Q: Which surface of the target does this nanobody cover?

A: The target is proteasome assembly chaperone 3 from Synchytrium. The nanobody covers a largely hydrophobic face of its strands, along with neighboring loops and acidic side chains. All structures and outcomes here are computed, and none has been measured.

Q: Here are the sequences, each numbered sequentially, with no antibody numbering scheme.

Target: MTMNNTVSSTNIQVKERTESYLDRSIYLQVIVLDKQMICYCGDDGRLGSLSTAVKTRYSNTAAATTLLSGGVDDTSESLAKRLASKYDWQFFVSMNLPTNDTNLTVFAERKLGAFVKEIAQSSS

Starting nanobody: DVQLQASGGGSVQAGGSLRLSCVASQNAIHRFVMGWYRQVPGSQRERVALIFRGIIFFAGSVEGRFTISRDNAKNSIYLQMNNLKPEDSAVYYCRALRKNDYWGQGTQVTVSS

What comes of L to M at position 50 with F to H at position 52, both in CDR2?

A: Binder L50 rests on target I12, and binder F52 on target Q29, I31, I38 and Y40. The variant ranks lower than the start. The methionine moves to target L33, while the histidine hydrogen-bonds to Q29 and keeps I31 but leaves I38 and Y40. Reduced hydrophobic cover may be the cost, though neither mutation is isolated.

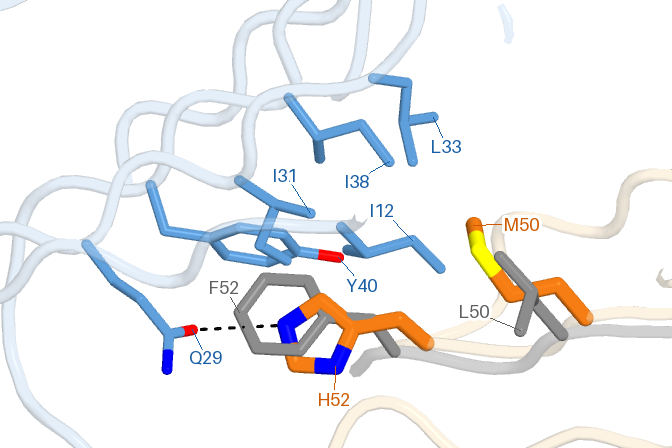
L to M at position 50 and F to H at position 52, with old side chains gray, new ones orange, and target I12, Q29, I31, L33, I38 and Y40 blue. Only one of the repeated predictions is pictured each time, with dashes for its possible hydrogen bonds; a bond that most other predictions lack is treated as absent in the text.

Q: And K to R at position 99, in CDR3?

A: The lysine only grazes target E16. The ranking is essentially unchanged, so the start remains the current lead. The arginine forms a salt bridge with E16, to no evident benefit.

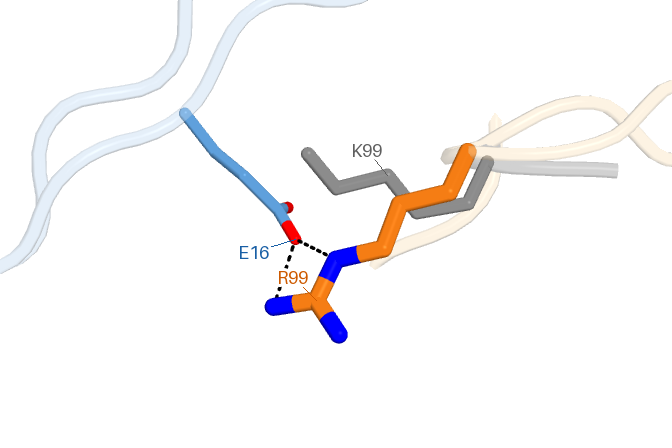
K to R at position 99, beside target E16.

Q: What about R to K at both positions 53 and 98?

A: Binder R53, in CDR2, hydrogen-bonds to target Q29, lies against Y40 and forms a salt bridge with D44. Binder R98, in CDR3, pairs with target E16. This variant ranks far lower, with no reliable placement on the target. Lysine keeps the charge, so arginine's reach and broad hydrogen-bonding tip probably matter at one or both sites.

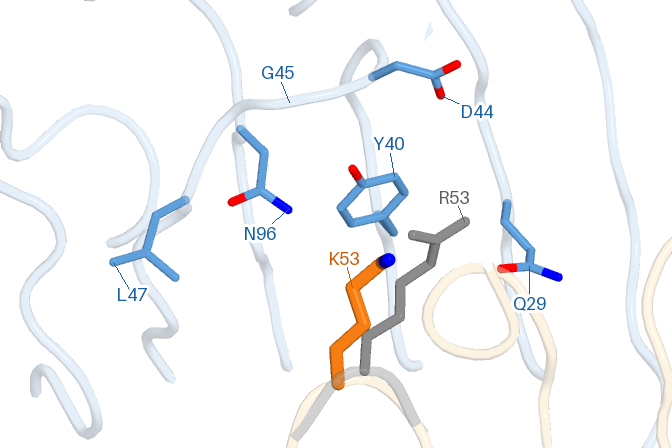
R to K at position 53, near target Q29, Y40 and D44.

Q: How does F to Y at position 52 fare?

A: The phenylalanine lies across target Q29, I31, I38 and Y40. The mutation is computed to be favorable, giving a new current lead. Tyrosine gives up Y40 but keeps the rest and hydrogen-bonds to Q29, while binder K99 gains a salt bridge with target E16. A large ring with a polar tip seems to suit this partly polar patch.

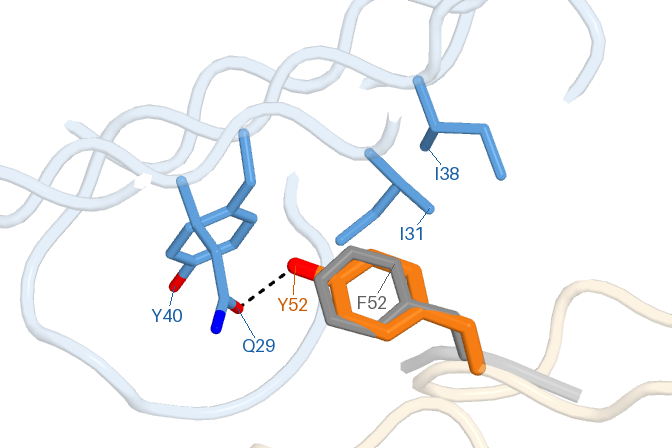
F to Y at position 52, among target Q29, I31, I38 and Y40.

Q: What about L to I at position 97 with R to F at position 98?

A: In CDR3, L97 touches target I12 and V14, and R98 pairs with target E16. The variant ranks higher and becomes the current lead. The isoleucine keeps the same partners, the phenylalanine covers V14 and E16, and binder R31 picks up a salt bridge with E16. Added nonpolar cover with the acid still paired may outweigh lost framework contacts with target S9 and T10, but the mutations share the credit.

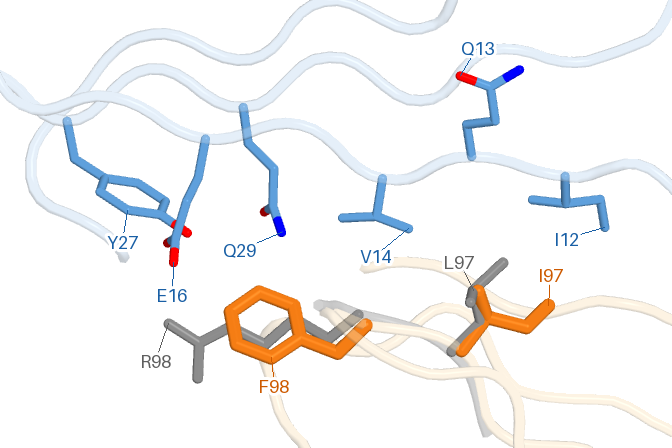
L to I at position 97 and R to F at position 98, near target I12, V14 and E16.

Q: And R to Y at position 53?

A: In the current lead, this arginine pairs with target D44, hydrogen-bonds to Q29 and the G45 backbone, and rests on Y40 and L47. The mutation is computed to be strongly unfavorable. The binder shifts, and the tyrosine merely lies against target G45 and L47. Losing the charge and hydrogen bonds is the likely cause.

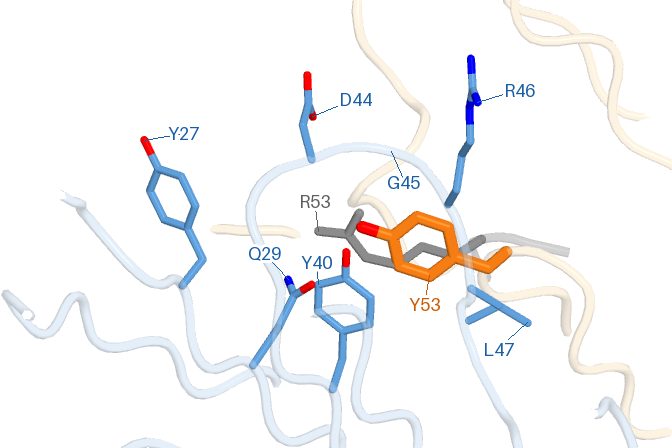
R to Y at position 53, near target Q29, Y40, D44, G45 and L47.

Q: Suppose R to Y at position 53 comes with F to L at position 57?

A: Binder R53 holds that polar network, and F57, also in CDR2, sits on target I38 and F92. The pair ranks far lower. The tyrosine keeps only target G45 and the leucine only F92. Binder H30 and R31 also let go of target D44, suggesting that the contacts around this acid depend on one another.

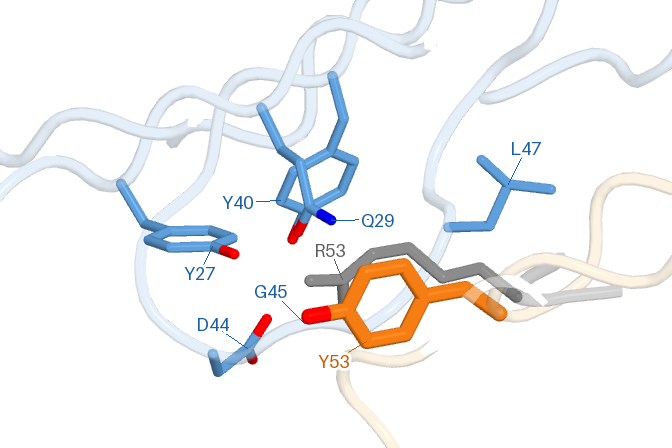
R to Y at position 53, with target Q29, Y40, D44 and G45.

Q: Or R to Y at position 53 with F to Y at position 58?

A: Unlike R53, binder F58 has no lasting contact with the target. The result again ranks far lower. The binder shifts, Y53 rests on target Y40 and L47, and Y58 finds no steady partner. The missing arginine is probably explanation enough.

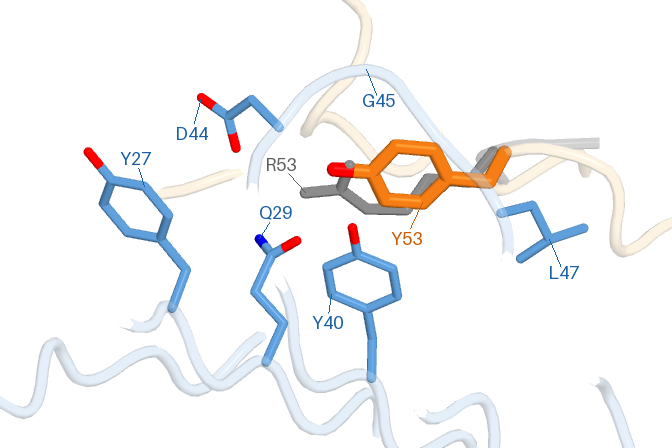
R to Y at position 53, alongside target Y40, D44 and L47.

Q: What does F to L at position 57 do alone?

A: The ring covers target I38 and F92. Replacing it is computed to be unfavorable. Leucine only brushes target L33 and I38, and binder R53 loses target L47. The smaller side chain apparently fills this hydrophobic patch less well.

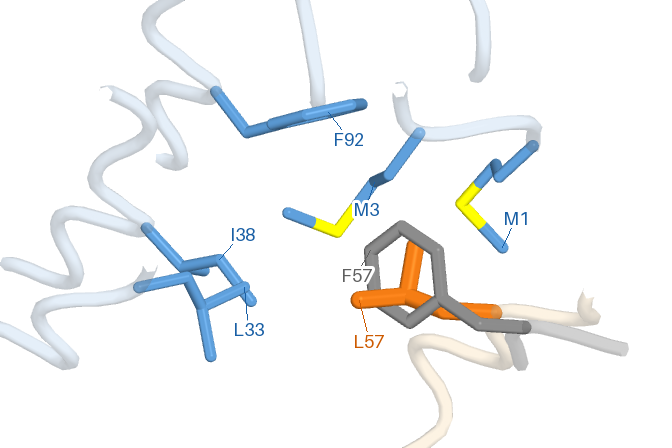
F to L at position 57, near target L33, I38 and F92.

Q: And F to L at position 57 with F to Y at position 58?

A: Binder F57 contacts target I38 and F92, while F58 has no regular partner. This variant ranks far lower. The leucine meets target M3 and F92, the tyrosine skims T2 and M3, and binder F98 loses target V14. The hydroxyl seems to deepen the loss, though the contacts do not clearly show why.

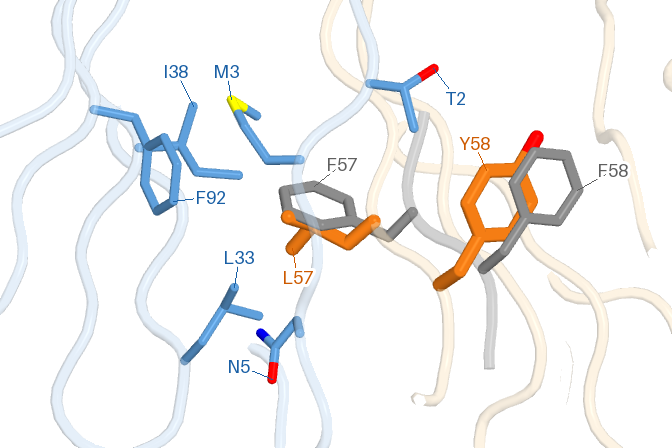
F to L at position 57 and F to Y at position 58, near target T2, M3, I38 and F92.

Q: What about R to V at position 31, in CDR1?

A: This arginine forms salt bridges with target E16 and D44, rests on Y27, and hydrogen-bonds through its backbone to Q29. The variant ranks lower. Only the backbone bond survives, and binder H30 and R53 lose their polar links to target D44. Valine is presumably too short and nonpolar to serve these acids.

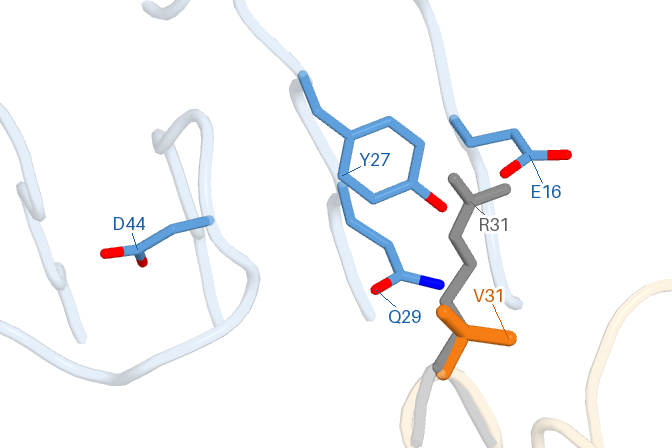
R to V at position 31, with target E16, Y27, Q29 and D44.

Q: How about R to Y at position 53 with I to P at position 56?

A: Binder R53 engages target Q29, D44 and G45, while its CDR2 neighbor I56 makes no consistent contact. The combination is computed to be strongly unfavorable. No dependable pose emerges, which fits the loss of the arginine, though the proline's share is unclear.

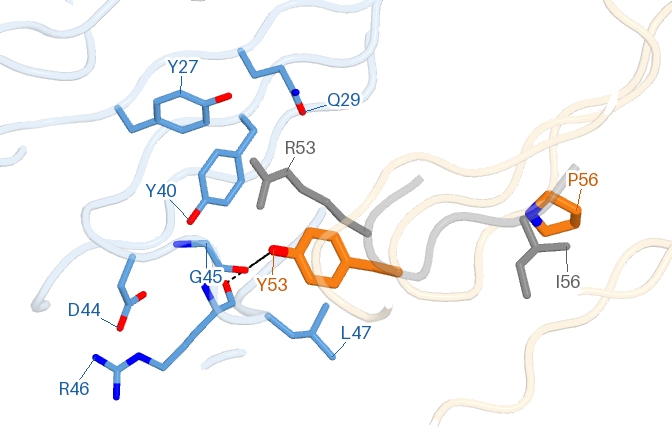
R to Y at position 53 and I to P at position 56, near target Q29, D44 and G45.

Q: And I to P at position 56 with F to L at position 57?

A: Binder I56 lacks a steady partner, and F57 lies on target I38 and F92. The variant ranks about level with the current lead, which stays. The leucine touches target M1, M3 and F92, the proline grazes M1, and other binder residues also meet the target's N-terminus. Those contacts may offset the lost ring, although chain ends are often mobile.

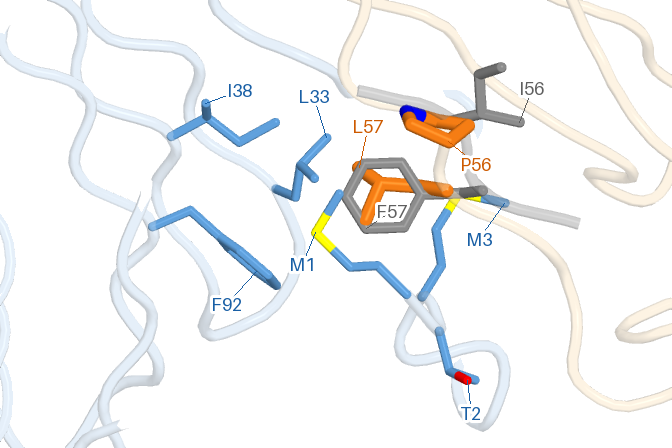
I to P at position 56 and F to L at position 57, near target M1, M3, I38 and F92.

Q: What follows from R to Y at position 53 with I to F at position 55?

A: Besides the R53 network, this CDR2 stretch uses I55 to touch target L47 and L50. The pair ranks far lower and has no trustworthy pose. With the arginine gone too, little can be inferred about the phenylalanine.

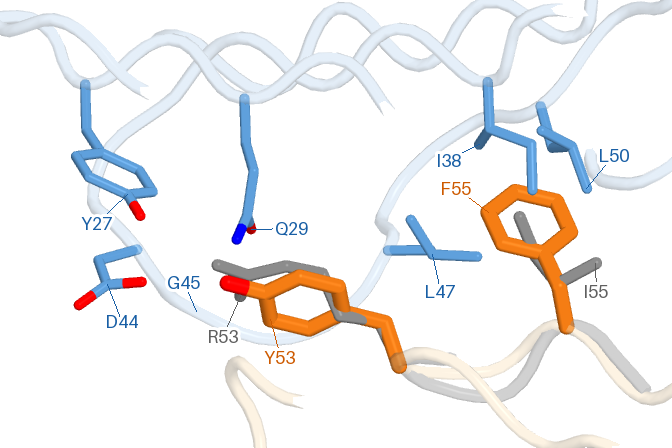
R to Y at position 53 and I to F at position 55, overlaid on the current lead's pose near target D44, L47 and L50.

Q: And I to L at position 55 with R to I at position 95?

A: Binder I55 rests on target L47 and L50, and R95, in CDR3, hydrogen-bonds to the backbone of target T10. The variant ranks higher and is carried forward as the current lead. The binder shifts, bringing L55 onto target I38 and F92 and I95 against T10. Binder R47 gains a salt bridge with target D34 and binder D101 reaches T10, while binder I97 leaves target V14. The new seating may fit better, but neither mutation can be credited alone.

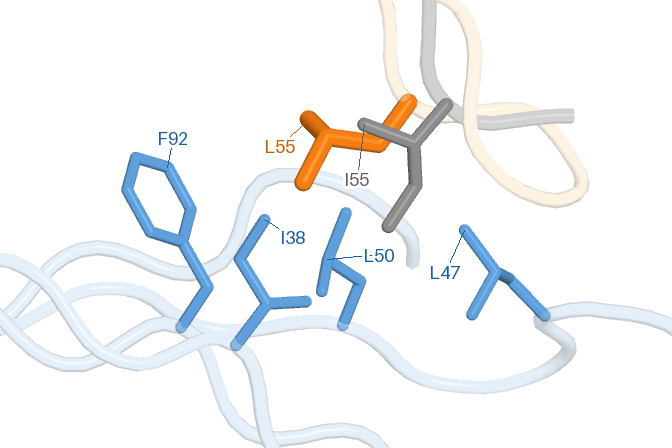
I to L at position 55, among target I38, L47, L50 and F92.

Q: What of R to H at position 31 with V to Y at position 33?

A: In CDR1, R31 spans target E16 and D44, and V33 touches target I31. These mutations are computed to be strongly unfavorable, and the binder has no convincing placement. Histidine is shorter and mostly neutral, and tyrosine may crowd the valine's space; either could contribute.

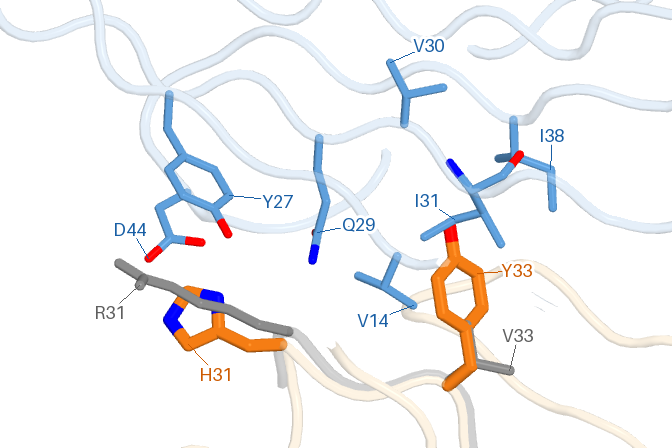
R to H at position 31 and V to Y at position 33, overlaid on the current lead's pose near target Q29, I31 and D44.

Q: And R to F at position 53?

A: The arginine still links target Q29, D44 and G45 while resting on Y40 and L47. The variant ranks far lower. Phenylalanine lies against Y40, G45 and L47, but binder H30 and R31 release target D44. Nonpolar contact apparently cannot replace the polar network.

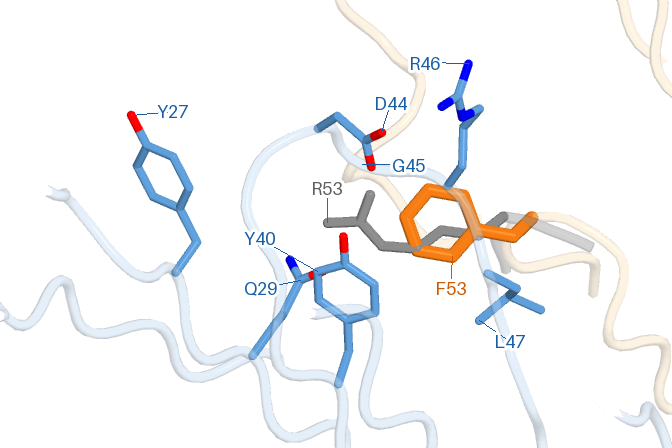
R to F at position 53, with target Q29, Y40, D44, G45 and L47.

Q: Which design comes out best overall?

A: The one carrying Y52, L55, I95, I97 and F98. It ranks far higher than the start, with a confidently predicted interface.

Final nanobody: DVQLQASGGGSVQAGGSLRLSCVASQNAIHRFVMGWYRQVPGSQRERVALIYRGLIFFAGSVEGRFTISRDNAKNSIYLQMNNLKPEDSAVYYCIAIFKNDYWGQGTQVTVSS

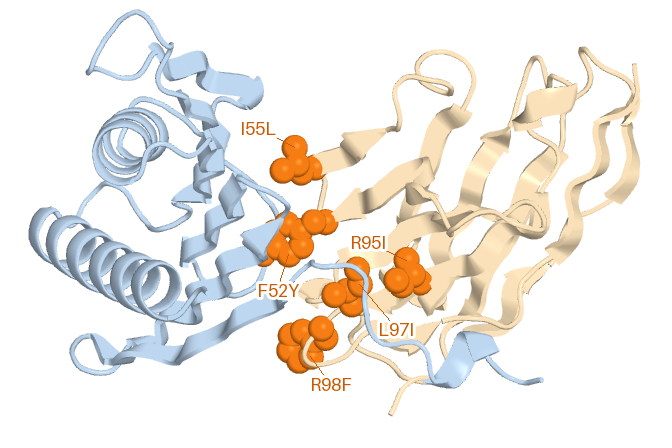
The whole final complex, target pale blue and binder pale orange, with side chains that differ from the start as orange spheres.

Q: What does this target want from a binder?

A: The predictions favor arginines at binder positions 53 and 31, the first engaging target Q29, D44 and G45, the second E16 and D44. They favor tyrosine at binder position 52, covering target I31 and I38 while bonding to Q29, and phenylalanine at 57, over target L33, I38 and F92. Nonpolar binder residues also do well, supported only as pairs: L55 with I95, against target I38, F92 and T10, and I97 with F98, along target I12, V14 and E16.

Above all, the predictions argue against replacing binder R53, especially with an aromatic ring. They also disfavor a short, uncharged side chain at binder position 31, and shrinking position 57 without compensating contacts.